Client: The target is a DUF3783 domain-containing protein from Coriobacteriales, possibly just one domain: MPCAVLWGLPSDGEKGASVRAILHDMGVVTRTVTPEHLGDTAGACARLAGFRPAPMPYTGPSPECEEFVLLCGLSDAQVDEYLEKSREAGCVVPHKALLTKINRTWPLNLLMKAVVEEHERLN

The starting minibinder is: PKRPIVISYIPKGSGNPDDYISIPFEVDEDDDDDDFDEVLDILRRRYPRSTLKKILKKYGLSL

Predicted starting complex, target first:
């Protein structure tokens, strides 16, 4: 089942609501990450079978990225549609990644940090 | 030994930097490369072989 893990995009905020509306219209379930769960694996955040929350809350530093979208199990057409619609609606989230068989075992905070560092290298 | 890599790409080759998507993964020099195969499958659907080679070379990888 396709889903999107969302950080920094609260559902009661205009941008967070717009992102969710786009994804829900495409049949993509959204999963919101709260600060205490930033140490969970990306697979746990996406609620994949066999993944459980970390036994202790996250106590590390706040993430550098303010907003993040992790796309899980979307087809190429769904990815393309999300990108097009988020641009059209003015709700682009710059830091976004695809879940893989390996990176689903990474703590989410570390996955996000790696993406931010790569994004900075590109700019 | 495993080496973490983040590859960023633009689906459809639009050239729009707002469309960058990242694929964080690990490579293991001595295994079946199941994760690398997954990443290759994703990128191969988007790019011809010559372009894919150029992208991978920037990250120290090869087909």
């Amino acid at each position: 089942m396709p889903c999107a893990v969302l950080w920094g995009l609260p559902s009661d905020g205009e941008k967070g609501a717009s992102v969710r509306a786009i994804l829900h219209d495409m049949g993509v379930v959204t999963r919101t990450v709260t600060p205490e769960h930033l140490g969970d694996t990306a697979g746990a955040c996406a609620r994949l079978a066999g993944f459980r929350p970390a036994p202790m809350p996250y106590t590390g530093p706040s993430p550098e990225c303010e907003e993040f979208v992790l796309l899980c199990g979307l087809s190429d057409a769904q990815v393309d549609e999300y990108l097009e619609k988020s641009r059209e609606a003015g709700c682009v989230v710059p830091h976004k990644a695809l879940l893989t068989k390996i990176n689903r075992t990474w703590p989410l905070n570390l996955l996000m940090k790696a993406v931010v560092e790569e994004h900075e290298r590109l700019n | 030994p495993k080496r973490p890599i983040v590859i960023s790409y633009i689906p459809k080759g639009s050239g729009n930097p707002d469309d960058y998507i990242s694929i964080p993964f690990e490579v293991d020099e001595d295994d079946d490369d199941d994760d690398f195969d997954e990443v290759l499958d994703i990128l191969r659907r988007r790019y011809p072989r010559s372009t894919l080679k150029k992208i991978l070379k920037k990250y120290g990888l090869s087909l």

What is the site like?

Consultant: The binder's second strand pairs with target strand Lys96 to Leu98. Its first helix meets the target's acidic Asp76 and Asp80 and the loop around Ile102, while its first strand faces target Glu118. All structures and outcomes here are computed, with no lab measurement. Each step edits the template, meaning the best design so far.

Client: Say what combining p.Ser8Tyr, p.Ile21Thr, p.Arg45Asn and p.Tyr59Phe does to the interaction.

Consultant: The predicted interaction loosens drastically, leaving no reliable pose. Binder Ser8 gains bulk, Ile21 turns polar against target Leu83 and Leu98, Arg45 loses the charge pairing with target Asp76, and Tyr59 loses its hydroxyl for target Glu118. Any could contribute; none is kept.

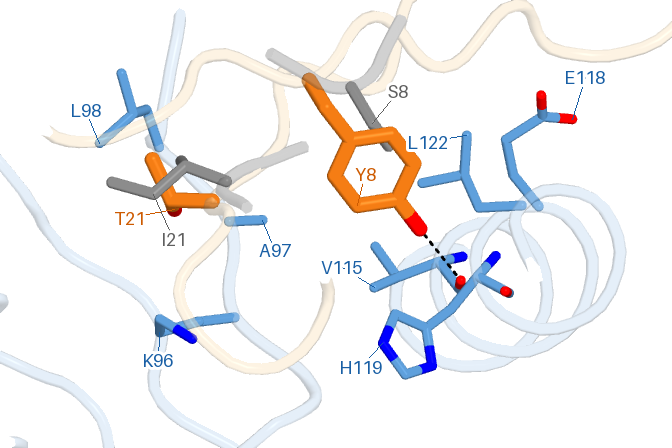
p.Ile21Thr and p.Ser8Tyr with target Leu98 and Glu118; old side chains are gray, new ones orange and target residues blue. In every panel, a dashed line is a polar contact in that particular model; only those that persist from model to model count as bonds in the text.

Client: Would p.Val6Thr strengthen the grip?

Consultant: No, predicted binding stays roughly level. On the first strand, valine touches target Ala114, Val115 and Glu118. Threonine keeps only Glu118, but binder Ser8 gains a hydrogen bond to that glutamate, perhaps compensating. The template stands.

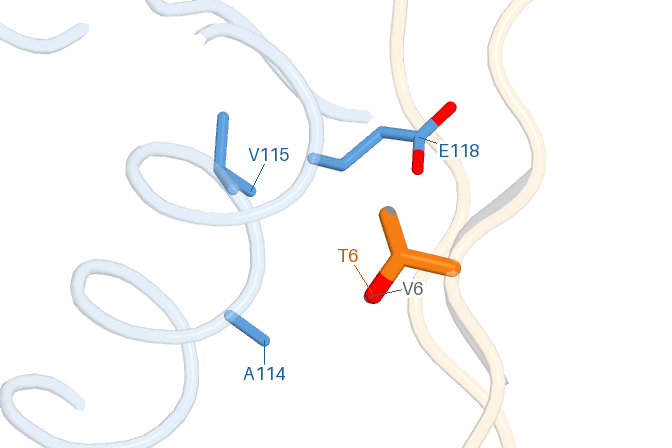
p.Val6Thr with target Ala114, Val115 and Glu118.

Client: Does p.Ile23Phe weaken the interaction?

Consultant: Yes, severely: the prediction no longer places the binder with confidence. Isoleucine on the pairing strand rests against target Leu98, where an aromatic ring is probably too bulky. Isoleucine stays.

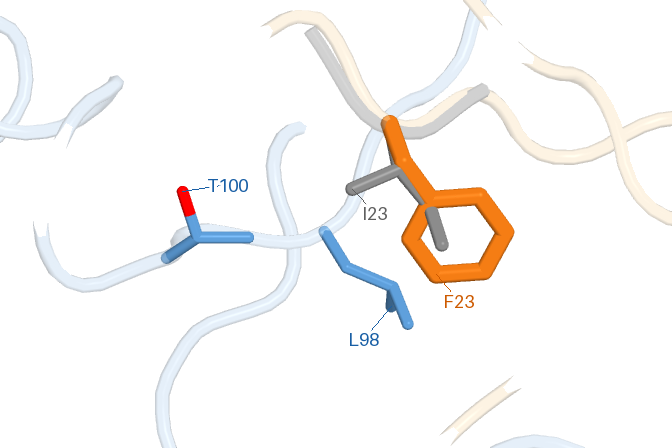
p.Ile23Phe with target Leu98 and Thr100.

Client: Does p.Ser22Arg reduce binding?

Consultant: Yes, it reduces predicted binding. Arginine keeps serine's backbone bonds to target Lys96 and Leu98 and also reaches His119, but the binder's preceding loop loses touch with target Val92 and Leu83. The long, charged chain may crowd the strand pairing, so serine stays.

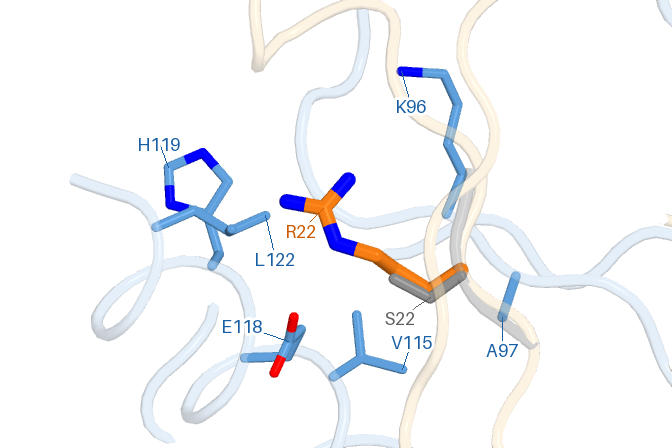
p.Ser22Arg with target Lys96, Val115 and His119.

Client: Say what p.Glu26Val does to the interaction.

Consultant: Nothing notable is predicted. On the pairing strand, valine keeps glutamate's contact with target Trp106 and adds Ile102, suggesting that charge is dispensable here. The template is unchanged.

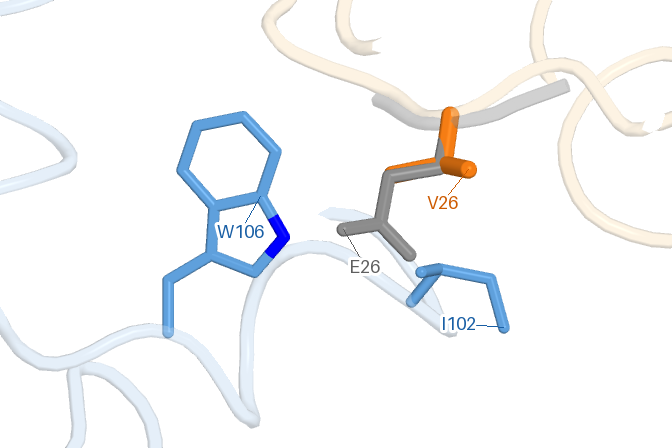
p.Glu26Val with target Ile102 and Trp106.

Client: Would p.Ile21Val strengthen the grip?

Consultant: No, modelled binding stays about the same. The shorter strand residue loses target Lys96 but still covers Leu83, Ala97 and Leu98, apparently enough for this hydrophobic patch. The template keeps isoleucine.

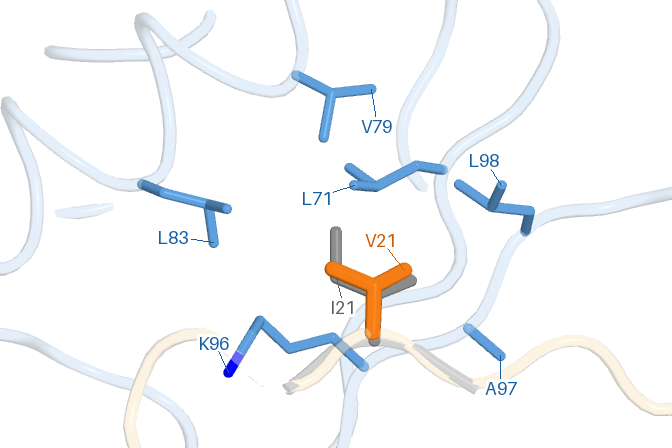
p.Ile21Val with target Leu83, Ala97 and Leu98.

Client: Does combining p.Glu38Asp, p.Ile42Lys, p.Arg45Gln and p.Arg46Phe weaken the interaction?

Consultant: Yes, the predicted weakening is large. All sit on the first helix. Binder Asp38 no longer reaches target Thr100 and Lys101, while Gln45 and Phe46 give up the salt bridges to the target's aspartates. Lys42 forms one with target Asp76, but puts charge beside target Leu98. Blame cannot be apportioned, and all are dropped.

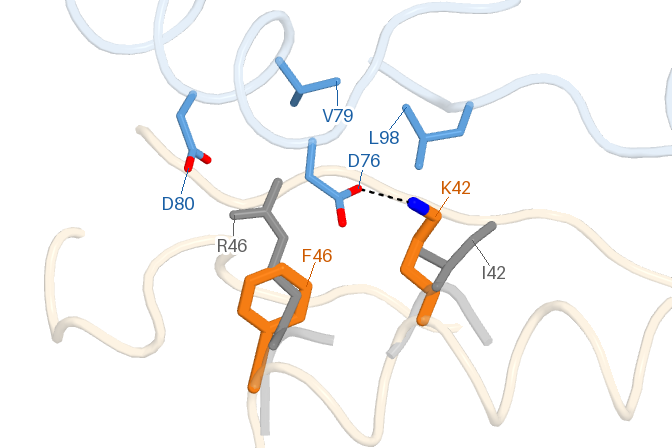
p.Arg46Phe and p.Ile42Lys with target Asp76, Asp80 and Leu98.

Client: Does p.Lys12Val reduce binding?

Consultant: No, predicted binding holds. The loop lysine touches target Asp80 without a salt bridge, and valine makes no lasting contact, so that touch seems to matter little. The template stands.

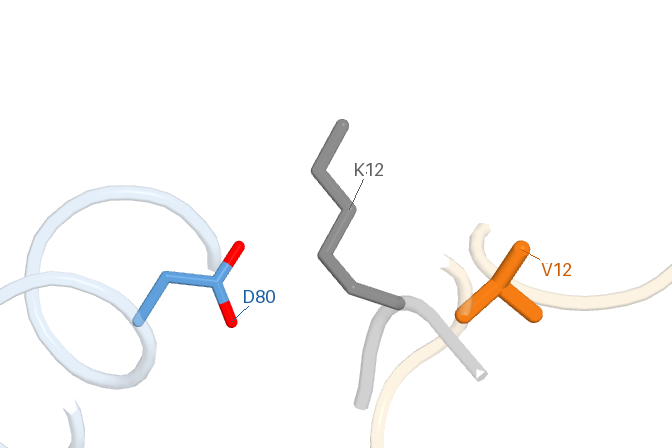
p.Lys12Val with target Asp80.

Client: Say what combining p.Asp18Asn, p.Tyr20Ala, p.Ile21Val and p.Tyr59Lys does to the interaction.

Consultant: It tightens the predicted interaction, and this becomes the template. On the second helix, Lys59 upgrades a hydrogen bond with target Glu118 to a salt bridge. In the loop, Asn18 shifts from target Val92 to Pro94 and Ala20 gives up target Leu122, both retaining backbone bonds to target Lys96. Val21, neutral alone earlier, still covers target Leu83 and Leu98. The salt bridge may help, but its effect isn't isolated.

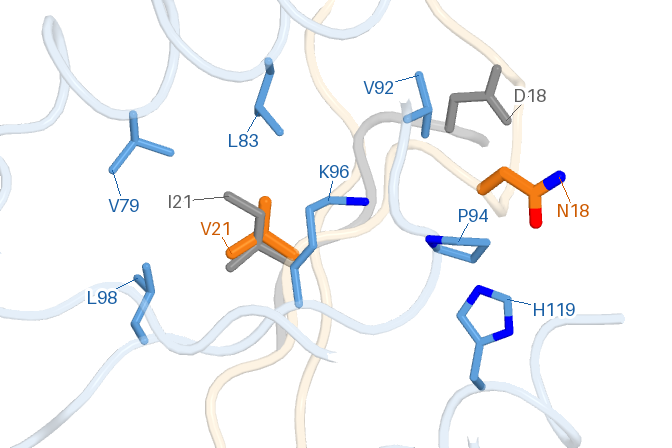
p.Ile21Val and p.Asp18Asn with target Leu83, Pro94 and Leu98.

Client: Would p.Asp33Val strengthen the grip?

Consultant: No, computed binding is about level. This loop position loses a salt bridge to target Lys101 and gains nothing, so the bridge looks expendable. Aspartate stays.

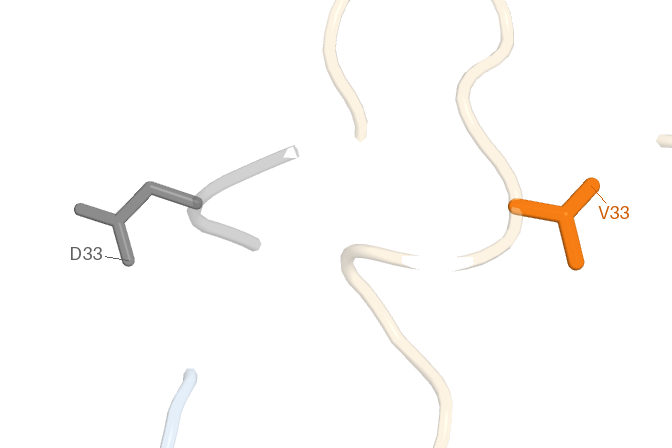
p.Asp33Val, with the old binder laid onto the new pose and no target residue close enough to draw.

Client: Does p.Pro24Ile weaken the interaction?

Consultant: Yes, it greatly weakens the predicted interaction. This strand proline nestles among target Ala97, Trp106, Leu111 and Val115. Isoleucine loses only Ala97 and keeps the backbone bond to target Asn103, so contacts hardly explain the drop. Proline's compact, rigid ring may matter, and it stays.

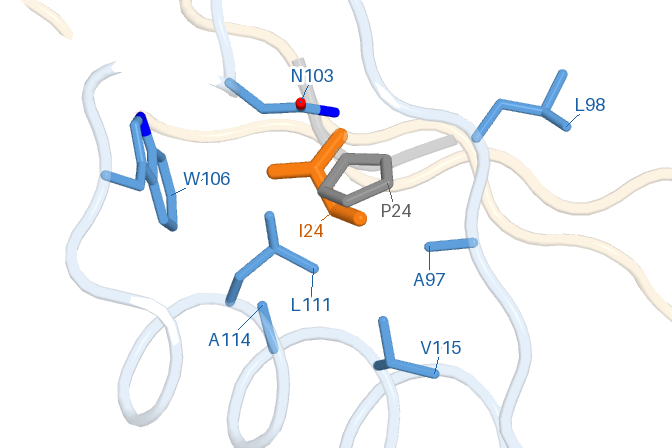
p.Pro24Ile with target Ala97, Trp106, Leu111 and Val115.

Client: Does combining p.Asn18Glu, p.Glu26Gln, p.Asp34Glu and p.Asp35Asn reduce binding?

Consultant: Yes, predicted binding falls, so none is kept. Binder Glu18 leaves target Pro94, Gln26 loses target Ile102 and a hydrogen bond to Trp106, and Glu34 has little contact to lose. On the first helix, Asp35 hydrogen-bonds to target Thr100 and the backbone of Lys101 to Asn103. Asparagine loses all those bonds, a plausible but unisolated cause.

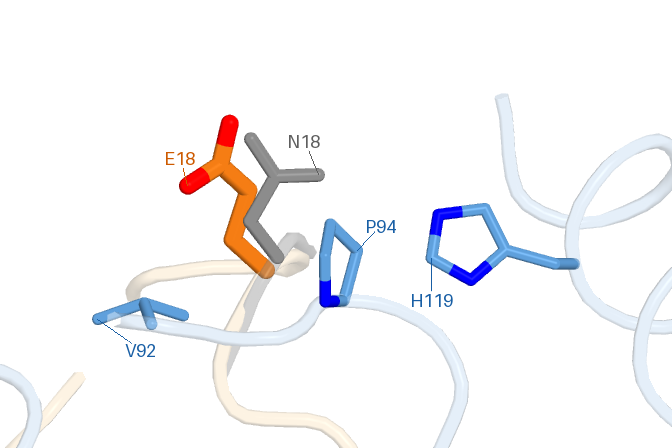
p.Asn18Glu with target Val92, Pro94 and His119.

Client: Say what p.Val6Thr does to the interaction on this template.

Consultant: The predicted interaction tightens, and threonine joins the template. It lets go of target Ala114 and keeps Glu118, which binder Ser8 now also touches. A small polar residue may suit that charged neighbour, though the contacts don't explain why the same edit is neutral on the starting design.

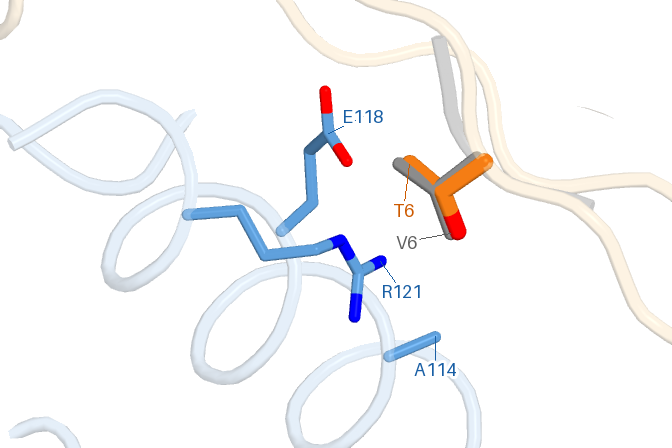
p.Val6Thr with target Ala114, Glu118 and Arg121.

Client: Would combining p.Pro17Gln, p.Ile23Leu, p.Glu26Asn and p.Asp35Glu strengthen the grip?

Consultant: No, the modelled grip weakens. In the loop, Gln17 trades proline's contacts with target His119 and Leu122 for hydrogen bonds to Asn123. Binder Leu23 still meets target Leu98, but Asn26 loses target Ile102, and Glu35 loses aspartate's hydrogen bonds, perhaps through its extra length. The causes can't be separated, and the template stands.

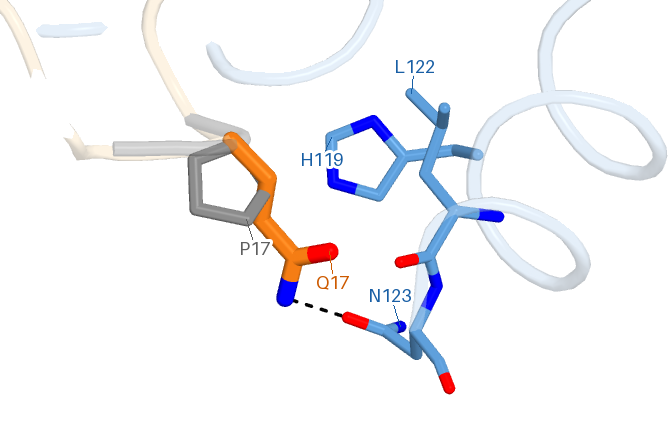
p.Pro17Gln with target His119, Leu122 and Asn123.

Client: Does combining p.Pro17His, p.Ile23Leu, p.Asp33Tyr and p.Arg46Lys weaken the interaction?

Consultant: Yes, the predicted interaction weakens, and all are dropped. Binder His17 keeps target His119 and Leu122 but loses Asn123, Leu23 keeps target Leu98, and Tyr33 makes no stable contact. Lys46 only grazes target Asp76 and Asp80, both of which arginine bridges. Arginine's broader charged group may be needed, though the other edits could contribute.

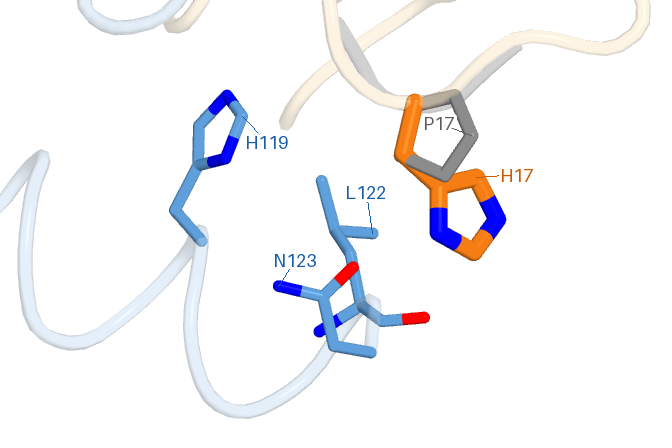
p.Pro17His with target His119, Leu122 and Asn123.

Client: Does combining p.Thr6Ile, p.Ile7His, p.Tyr9Phe and p.Glu26Gln reduce binding?

Consultant: Yes, predicted binding falls sharply. On the first strand, Ile6 adds target Ala114, His7 remains marginal to target Glu118, and Phe9 settles against target Leu98. Binder Gln26 loses target Ile102. These contacts don't account for so large a drop, and the template stands.

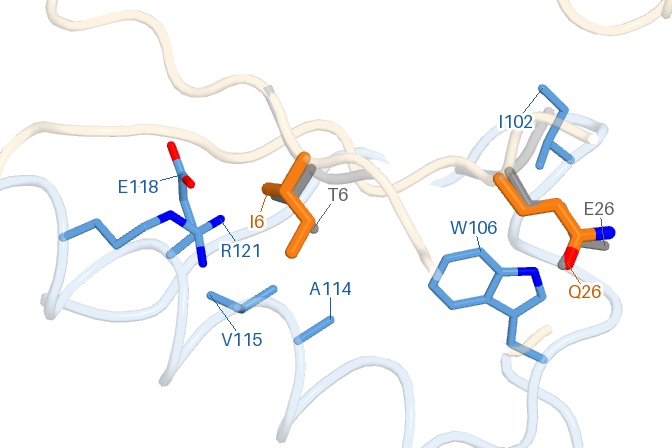
p.Thr6Ile and p.Glu26Gln with target Ile102, Trp106, Ala114 and Glu118.

Client: Say what combining p.Thr6Tyr, p.Tyr9Phe, p.Ala20Tyr and p.Asp35Ile does to the interaction.

Consultant: It greatly loosens the predicted interaction. Binder Tyr6, Phe9 and Tyr20 add packing against target Ala114, Leu98 and Leu122 respectively, but Ile35 cannot make aspartate's hydrogen bonds to target Thr100 and Ile102. That loss or bulk at position 6 may outweigh the additions. None is kept.

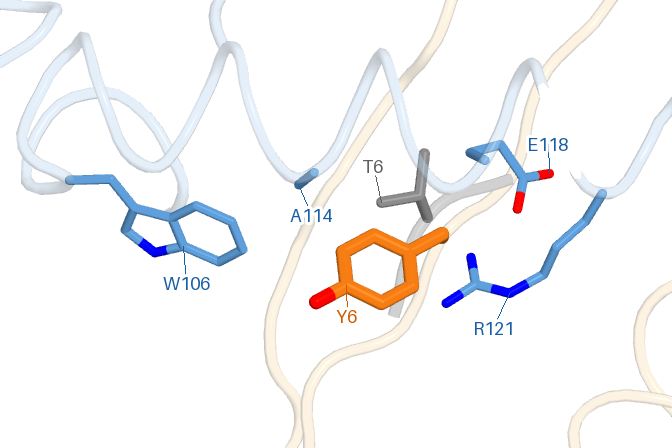
p.Thr6Tyr with target Ala114, Glu118 and Arg121.

Client: Would combining p.Ile5Val, p.Thr6Val, p.Asn18Asp and p.Ala20Tyr strengthen the grip?

Consultant: No, the predicted grip weakens. Binder position 5 stays off the interface, and Asp18 keeps asparagine's contacts. Val6 and Tyr20 regain target Ala114 and Leu122, while binder Ser8 stops packing against target Glu118. Three edits restore starting residues, including the valine that threonine outperforms in this background, which may explain part of the loss. The template stands.

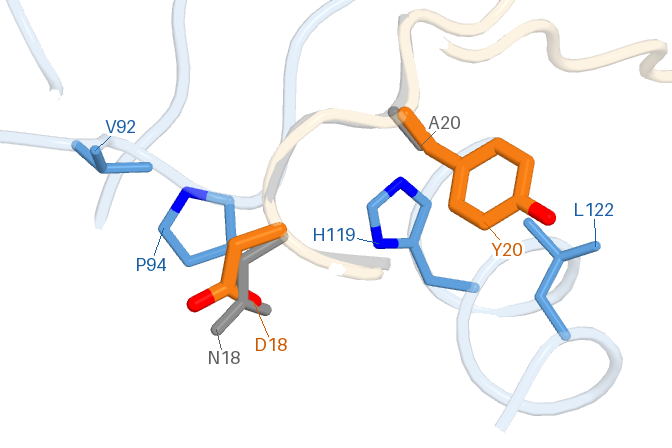
p.Asn18Asp and p.Ala20Tyr with target Pro94, His119 and Leu122.

Client: Which design comes out best?

Consultant: The template carrying p.Val6Thr, p.Asp18Asn, p.Tyr20Ala, p.Ile21Val and p.Tyr59Lys. It is predicted to bind better than the start, with a confidently modelled interface: PKRPITISYIPKGSGNPNDAVSIPFEVDEDDDDDDFDEVLDILRRRYPRSTLKKILKKKGLSL

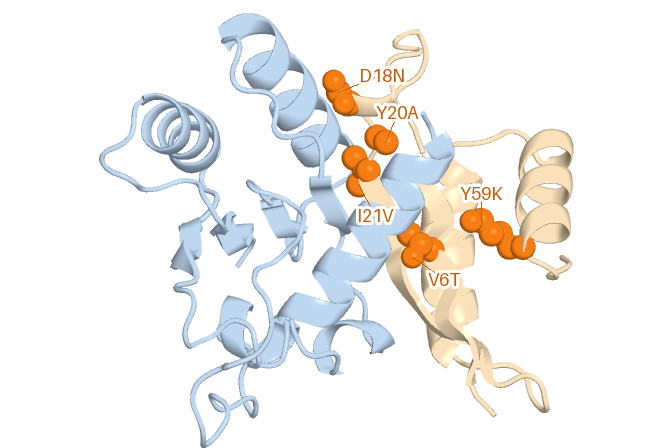
The final complex, with the target pale blue, the binder pale orange and side chains that differ from the start as orange spheres.

Client: What does this target want from a binder?

Consultant: The predictions favor a strand paired with target Lys96 to Leu98, carrying valine or isoleucine at binder position 21, small serine at 22, isoleucine at 23 and proline at 24. Single edits argue against Arg22, Phe23 and Ile24.

Around target Glu118, they favor binder Thr6, alongside Ser8 and Lys59. The lysine arrives together with Asn18 and Ala20, so their individual worth is uncertain.

On the first helix, they favor keeping Asp35 and Glu38 for hydrogen bonds to the target's Thr100 to Ile102 loop, hydrophobic Ile42 against target Leu98, and Arg45 and Arg46 for the target's aspartates, though that evidence comes from combined edits. Binder positions 12, 26 and 33 each tolerate valine. Avoid trading hydrogen bonds and salt bridges at the first helix for extra packing: here, more contacts often accompany weaker predicted binding.